# Substitutions in an antibody Fv designed against hemagglutinin

Target, hemagglutinin from Enterobacteriaceae: MAKAGADIVKTETVFDSIKATQPAIPGTSIPKSFELNVNGQIVWVNPNATIHMGEYLTRNGLSHSTSEGSQAMLASLQSAFKDASSQGLKFNEKMQVGRWELVFSQRPTDPYPVLKHALYK

Starting antibody Fv: VH: QVQLQESGPGLVKPSETLSLTCSVSGGSDSGYIWTWIRQPPGKGLEWVGYILSDGSTNYNPSLKSRITISVAPSKNHFSLELTSMTAADTAVYYCARDGTRGSRLFAYWGQGTLVTVSS VL: DIVMTQSPVSLPVTPGEPASISCNSSQSLYEGFGTNYLDWYLQKPGQSPKLMIYLASNRDFGVPDRFSGSGSGTDFTLKISRVEAEDVGVYYCMQNLTTPFTFGPGTRVDIK

Here is the predicted structure of the unmutated complex.
Amino acid sequence: MAKAGADIVKTETVFDSIKATQPAIPGTSIPKSFELNVNGQIVWVNPNATIHMGEYLTRNGLSHSTSEGSQAMLASLQSAFKDASSQGLKFNEKMQVGRWELVFSQRPTDPYPVLKHALYK
Amino acid sequence: QVQLQESGPGLVKPSETLSLTCSVSGGSDSGYIWTWIRQPPGKGLEWVGYILSDGSTNYNPSLKSRITISVAPSKNHFSLELTSMTAADTAVYYCARDGTRGSRLFAYWGQGTLVTVSS
Amino acid sequence: DIVMTQSPVSLPVTPGEPASISCNSSQSLYEGFGTNYLDWYLQKPGQSPKLMIYLASNRDFGVPDRFSGSGSGTDFTLKISRVEAEDVGVYYCMQNLTTPFTFGPGTRVDIK
């Protein structure tokens, strides 16, 4: 389980595994929405899911233009998605994965799963 | 930047088949939804149908027996054929593509092409 | 099919004043956890439609913050806090919860 607000990897970052589909949440380096690719498994993290990440960083004093907090949060999410995928994704119900509460969906038009809720407690 | 451009005839005779092509440039991701939408002059928008990168299609039930949508992702274009055209099919035809896989469905639109059905 | 309705049909506005457009769906567009599959498009005169708001409340890139979307389930609203001349055109809501995807009939916003 990854830890929010912890590690920086200077030569390689979690940002190598994401493709932003919206600009970053103000005061963070977390895109408002993005595709996350972990070993060929892709999920679209939608704008509803990222709201709570910004709130967590702000609530814990981690949002002040620091990439360290954003990277730690995203690295933690990446690890949680990997774990959820290995268990088999459940759709339209809460999955507790470490400190993460996750909800996935996949409509017929969605080529990949959508993470529509992600709350780090 | 994704750019879309419709091409095809502007005039079609009744009972003939309309064939339109949408050229897609500026994007390299093949996982997107390709859609046709039409708008009769002075009226609202009607979804015609889409095709996914795996060839799966979904067509408006009001038109489905007359529609064929196809895609060539490696060539960055997709097509619409609509058979048995009537005056009711006169419309501006738009192609559209999503900006995020499965969401922001019509983030990119072509300029539209007017197709008139007349004898 | 999900039927979309809009009101008003026509909305003459004075520049600088607020405007509000309603959209109603015949079935709920809510899929849980804050997700409503409702988009708003603006078609300016002579132009193709442009995505303004997706998932009920998210402004697309480049859309001014004077535009806001709200609502859930079957009732949705697009608000313009201070209308500008460039906001003239026809606004369409569209549901994309299930096929066939369907548009509202449009609301024409004009400067009076």
């Amino acid at each position: 389980m990854a830890k929010a607000g912890a590690d920086i990897v200077k030569t390689e970052t979690v940002f190598d595994s994401i493709k932003a589909t919206q600009p970053a949440i103000p005061g963070t380096s977390i895109p408002k929405s993005f595709e996350l690719n972990v070993n060929g498994q892709i999920v679209w993290v939608n704008p509803n899911a990222t709201i709570h990440m910004g709130e967590y960083l702000t609530r814990n004093g981690l949002s002040h233009s620091t990439s360290e907090g954003s990277q730690a949060m995203l690295a933690s999410l990446q690890s949680a998605f990997k774990d959820a995928s290995s268990q088999g994704l459940k759709f339209n119900e809460k999955m507790q994965v470490g400190r993460w509460e996750l909800v996935f969906s996949q409509r017929p038009t969605d080529p990949y799963p959508v993470l529509k809720h992600a709350l780090y407690k | 930047q994704v750019q879309l451009q419709e091409s095809g005839p502007g005039l079609v005779k009744p009972s003939e088949t309309l064939s339109l092509t949408c050229s897609v440039s500026g994007g390299s991701d093949s996982g997107y939804i390709w859609t046709w939408i039409r708008q009769p002059p002075g009226k609202g928008l009607e979804w015609v149908g889409y095709i996914l990168s795996d060839g799966s299609t979904n067509y408006n039930p009001s038109l489905k027996s007359r529609i064929t949508i196809s895609v060539a992702p490696s060539k960055n274009h997709f097509s619409l054929e609509l058979t048995s055209m009537t005056a009711a099919d006169t419309a501006v035809y738009y192609c559209a593509r999503d900006g995020t896989r499965g969401s922001r469905l019509f983030a990119y639109w072509g300029q539209g092409t007017l197709v008139t059905v007349s004898s | 099919d999900i039927v979309m309705t809009q009101s008003p049909v026509s909305l003459p506005v004075t520049p600088g004043e607020p405007a509000s457009i309603s959209c109603n769906s015949s079935q709920s567009l809510y899929e849980g956890f804050g997700t409503n599959y409702l988009d708003w498009y603006l078609q300016k005169p002579g132009q193709s439609p442009k995505l303004m708001i997706y998932l009920a409340s998210n402004r697309d890139f480049g859309v001014p913050d004077r535009f806001s979307g709200s609502g859930s389930g079957t009732d949705f609203t697009l608000k313009i806090s201070r209308v500008e001349a460039e906001d003239v055109g026809v606004y369409y809501c569209m549901q994309n919860l299930t096929t066939p995807f369907t548009f509202g009939p449009g609301t024409r916003v004009d400067i009076k």

All structures and outcomes here were predicted computationally, and none was tested by experiment.

## Round 1

H:Arg104 to Pro and L:Leu97 to Tyr together were inferior to the starting design by the score. (H: and L: mark the antibody's heavy and light chains, each numbered sequentially; target residues have no prefix.) H:104 had no stable target contact before or after, while L:97 lost a faint touch on Arg107. The backbone hydrogen bond from H:Gly102 to Arg107 also disappeared, and bonding around Asn48 rearranged. Neither substitution could be blamed alone, and the start remained the incumbent.

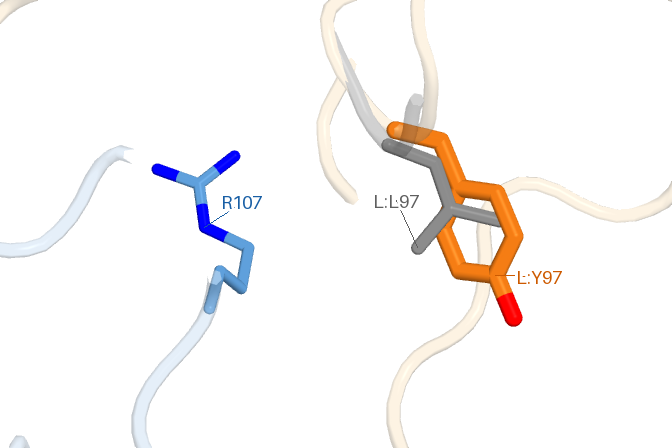
L:Leu97 to Tyr near Arg107, with the old side chain in gray, the new one in orange and the target residue in blue. Here and below, any dashes link polar atoms that lie close in one sampled model; only those that persist from model to model count as bonds in the text.

## Round 2

H:Thr100 to Gly proved inferior. This CDR-H3 threonine had rested against Thr21 and Trp44, and glycine, lacking a side chain, reached neither. Its neighbors also lost contacts with Pro111 and Arg107, perhaps because the loop became more flexible.

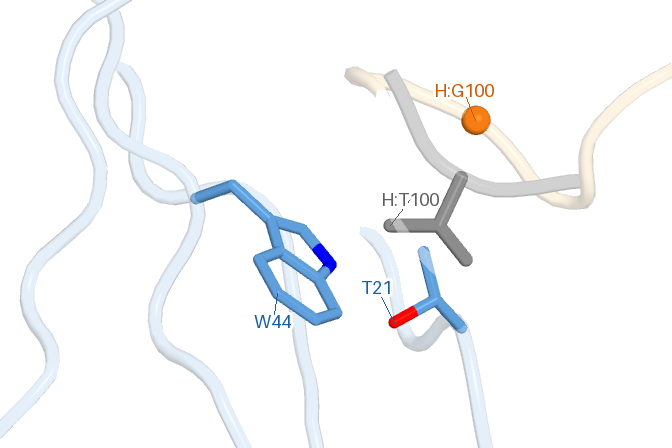
H:Thr100 to Gly, with Thr21 and Trp44.

## Round 3

By the score, H:Ile33 to Thr was inferior. The CDR-H1 isoleucine had packed against Thr109, and the smaller, more polar threonine did not hold that contact.

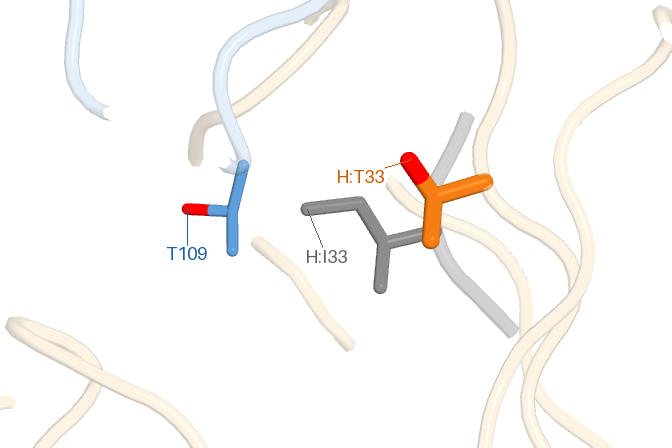
H:Ile33 to Thr, with Thr109.

## Round 4

L:Phe33 to Val gave a far inferior design. The CDR-L1 ring had nestled among Lys94, Val103, Lys116 and His117, while its backbone hydrogen-bonded to Asn48. Valine was probably too small to fill that space, though the complex could not be modelled reliably enough to tell.

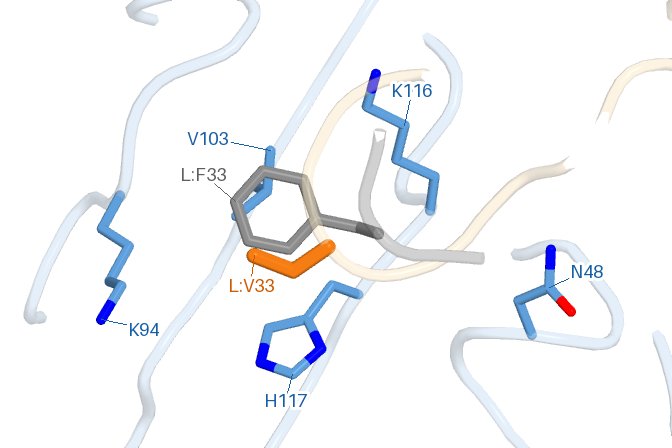
L:Phe33 to Val, with Asn48, Lys94, Val103, Lys116 and His117.

## Round 5

H:Ile33 to Asp was far inferior by the score. Packing against Thr109 dwindled to a graze of Thr109 and Pro111. Along with the threonine result, this suggested a preference for nonpolar side chains here, since a charged group is especially costly to shield from water.

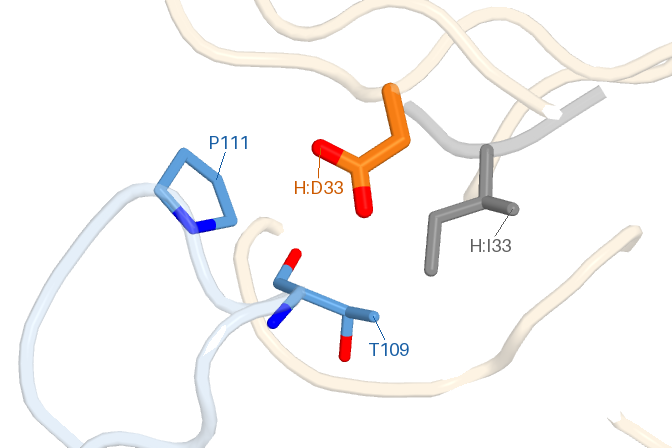
H:Ile33 to Asp, with Thr109 and Pro111.

## Round 6

H:Ile33 to Val was superior by the score and became the incumbent. Valine kept the Thr109 contact, and neighboring H:Tyr32 settled against Thr109, Asp110 and Pro111, although H:Thr100 left Thr21 and Trp44. Trimming a carbon may have let the loop sit closer. Valine and threonine are similar in shape, so their opposite outcomes pointed to the value of nonpolar character.

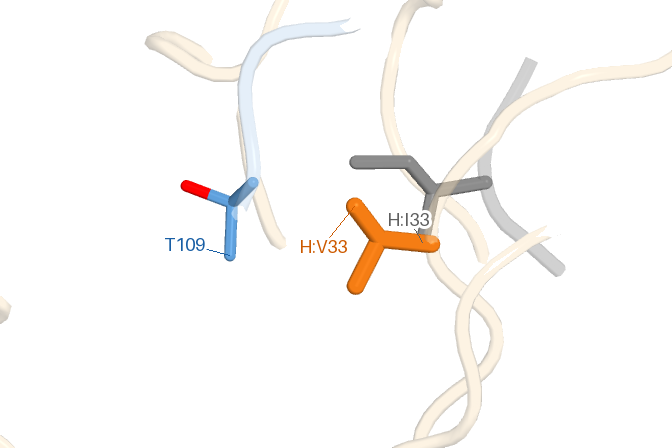
H:Ile33 to Val, with Thr109.

## Round 7

Pairing H:Trp34 to Tyr with L:Thr35 to Val produced a superior design, and both were carried forward. H:34 made no lasting target contact in either form. L:35 exchanged a hydrogen bond to Asn48 for packing against Asn48 and Lys116. That was the visible change, but either substitution could have supplied the gain.

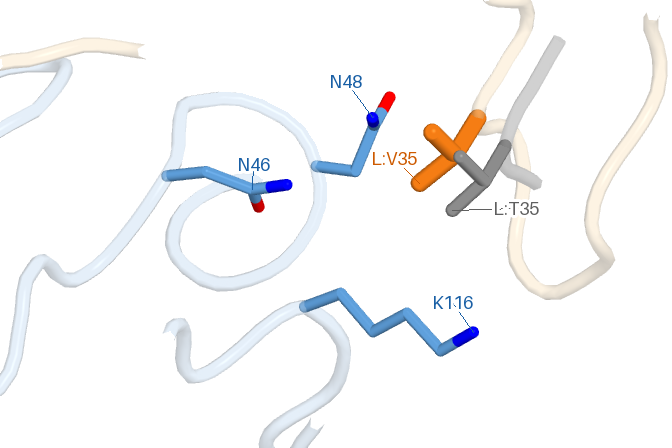
L:Thr35 to Val, with Asn46, Asn48 and Lys116.

## Round 8

H:Tyr32 to Thr was far inferior to the incumbent. The broad ring had spanned Thr109, Asp110 and Pro111, whereas threonine reached only Pro111. A new contact between H:Leu52 and Pro108 apparently could not compensate.

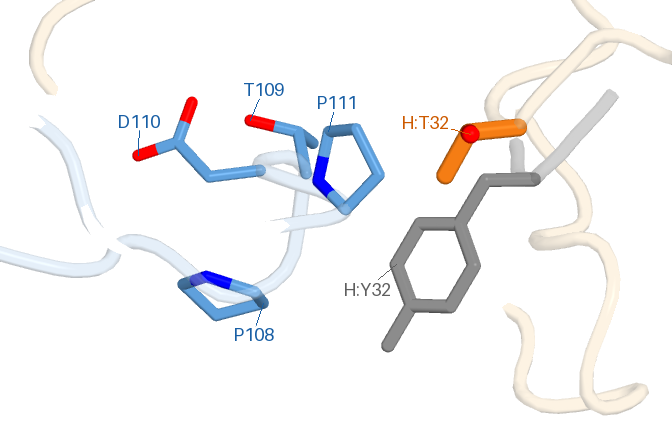
H:Tyr32 to Thr, with Pro108, Thr109, Asp110 and Pro111.

## Round 9

With L:Val35 to Phe, the design was far inferior by the score. Valine had fitted against Asn48 and Lys116, and a bulky ring may have crowded them. This remained a guess, because the variant's placement on the target was uncertain.

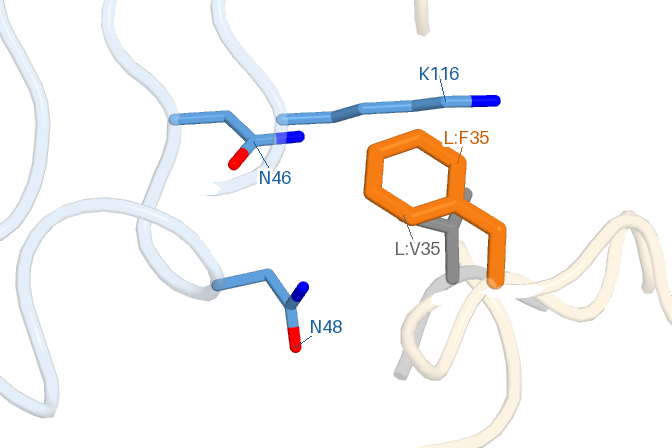
L:Val35 to Phe, with Asn46, Asn48 and Lys116.

## Round 10

H:Arg101 to Lys, combined with H:Ser103 to Asp, came out inferior. Arginine had formed a salt bridge with Glu35 and leaned on Tyr112, despite the nearby positive charge of Lys19. Lysine kept the charge but touched only Pro111. H:Asp103 turned a marginal contact with Trp44 into a hydrogen bond. The lost salt bridge was a plausible cause, though the substitutions were not tested separately.

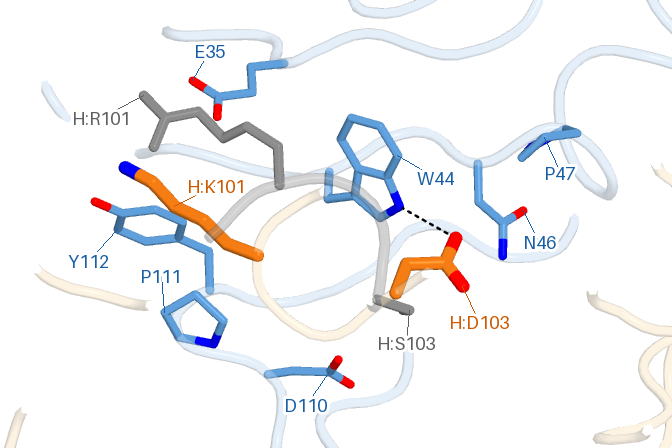
H:Arg101 to Lys and H:Ser103 to Asp, with target residues including Glu35, Trp44, Pro111 and Tyr112.

## Round 11

The score marked H:Ala107 to Leu as far inferior. Neither side chain steadily touched the target, so contacts did not explain the drop. The added bulk may have disturbed the base of CDR-H3.

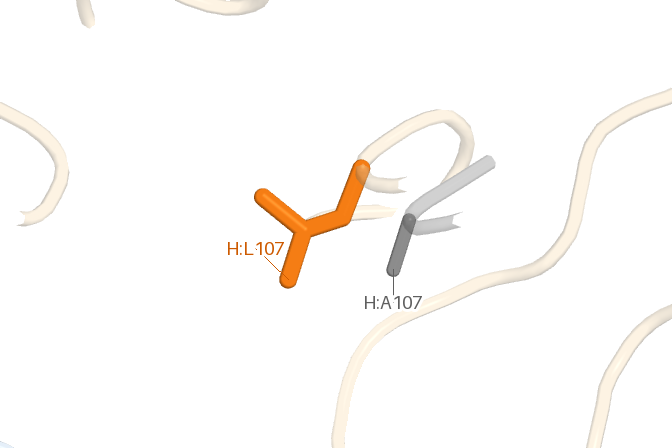
H:Ala107 to Leu, with no target residue close enough to draw.

## Round 12

L:Glu31 to Asp proved superior and joined the incumbent. Glutamate had been linked to Lys116 by a backbone hydrogen bond, whereas aspartate packed against it and formed a salt bridge. The shorter side chain probably placed the same negative charge more favorably. Nearby, L:Phe33 gained contacts with Asn92 and Lys116 while leaving His117.

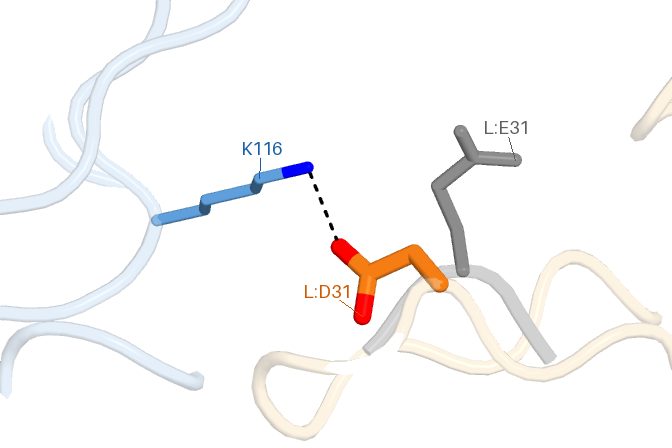
L:Glu31 to Asp, with Lys116.

## Round 13

L:Gly34 to Glu was inferior by the score. Glycine had only brushed Asn48, while glutamate hydrogen-bonded to Asn48, His52 and His117 and lay against His52. However, L:Phe33 lost its backbone bond to Asn48. The new bonds may not have repaid the cost of reshaping the loop or partly burying a charge.

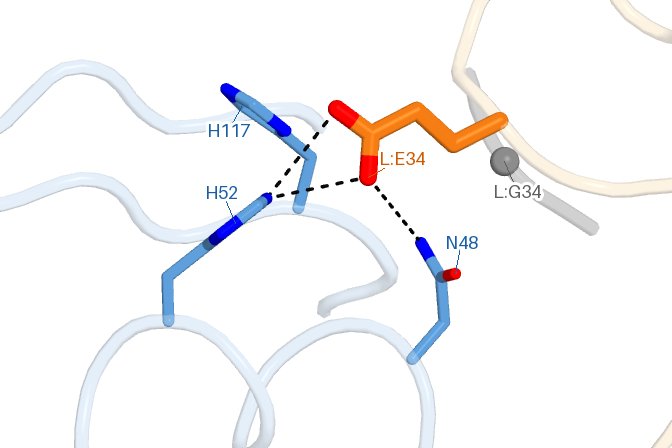
L:Gly34 to Glu, with Asn48, His52 and His117.

## Round 14

Together, L:Phe33 to Gly and L:Asn96 to Tyr were far inferior. Both positions kept their backbone hydrogen bonds, but L:33 lost its packing against Asn92, Lys94, Val103 and Lys116, and L:96 lost its other hydrogen bond to Arg107. H:Tyr32 also slipped off Thr109 and Asp110. Round 4 made the missing phenylalanine a likely contributor, without clearing the new tyrosine.

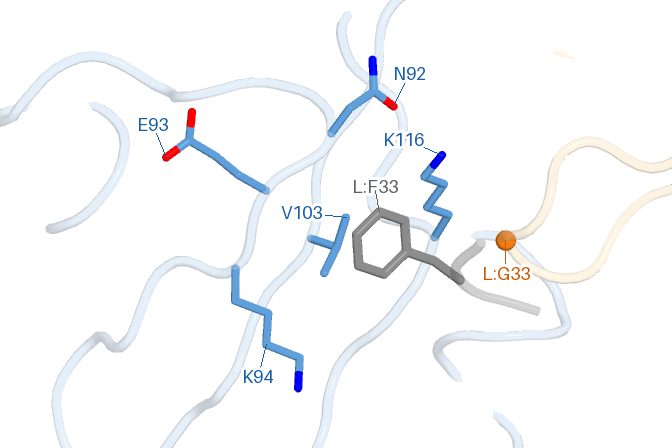
L:Phe33 to Gly, with Asn92, Glu93, Lys94, Val103 and Lys116.

## Round 15

H:Tyr32 to Ser with L:Asn58 to Gly yielded an inferior design. Serine, like threonine earlier, held Pro111 but not Thr109 or Asp110. In CDR-L2, glycine gave up asparagine's contact with Pro47 and merely grazed Gln22. Either loss of packing could have mattered.

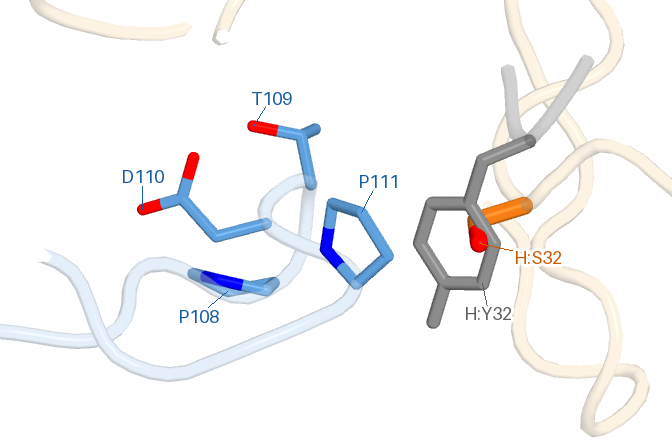
H:Tyr32 to Ser, with Pro108, Thr109, Asp110 and Pro111.

## Round 16

H:Leu105 to Asn was about level by the score, so the incumbent stayed. Leucine's contact with Thr109 vanished, as did the packing of H:Tyr32 along Thr109, Asp110 and Pro111. Meanwhile H:Arg101 gained a hydrogen bond to Tyr112, and H:Arg104 moved against Arg107 despite their like charges. These gains and losses may have cancelled out.

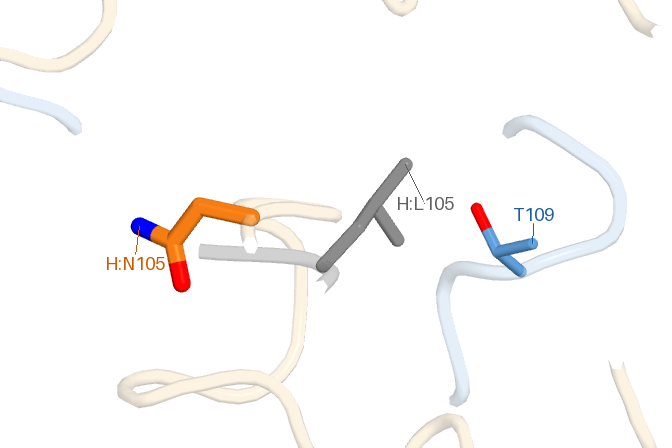
H:Leu105 to Asn, with Thr109.

## The final design

The best design emerged in round 12 and carried H:Ile33 to Val, H:Trp34 to Tyr, L:Thr35 to Val and L:Glu31 to Asp. It was far superior to the start by the score, with a confidently predicted interface.

Final sequence: VH: QVQLQESGPGLVKPSETLSLTCSVSGGSDSGYVYTWIRQPPGKGLEWVGYILSDGSTNYNPSLKSRITISVAPSKNHFSLELTSMTAADTAVYYCARDGTRGSRLFAYWGQGTLVTVSS VL: DIVMTQSPVSLPVTPGEPASISCNSSQSLYDGFGVNYLDWYLQKPGQSPKLMIYLASNRDFGVPDRFSGSGSGTDFTLKISRVEAEDVGVYYCMQNLTTPFTFGPGTRVDIK

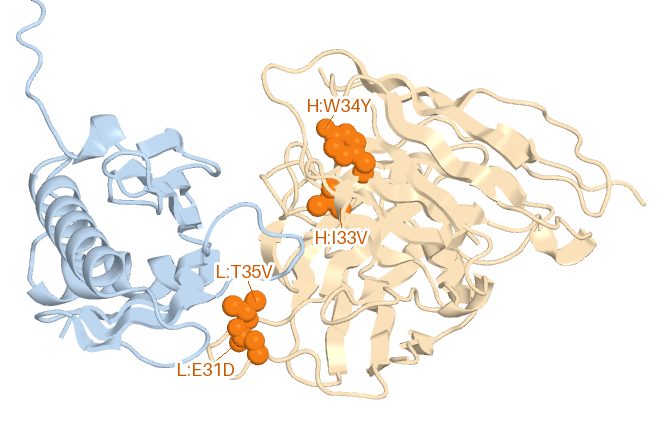
The final complex, with the target in pale blue, the antibody in pale orange and the side chains that differ from the start as orange spheres.

## What this target wants from a binder

The predictions favored an aromatic anchor on each chain, with H:Tyr32 along the Thr109 to Pro111 loop and L:Phe33 among Asn92, Lys94, Val103 and Lys116. Every variant that removed either ring was inferior. Beside these anchors, compact nonpolar side chains fared best: valine at H:33 and valine at L:35, although the latter arrived together with H:Tyr34.

Around this packing, the favored design paired opposite charges, with a short acid at L:31 for Lys116 and arginine at H:101 for Glu35. L:Asn96 and the backbone of L:Leu97 hydrogen-bonded to Arg107. H:Tyr50, L:Tyr37, L:Tyr54 and L:Leu55 also met the target but were never varied.

The predictions disfavored polar or acidic residues at H:33, extra bulk at L:35 or H:107, glycine at H:100 and glutamate at L:34. That last case suggested that preserving the fit around an anchor can matter more than adding hydrogen bonds.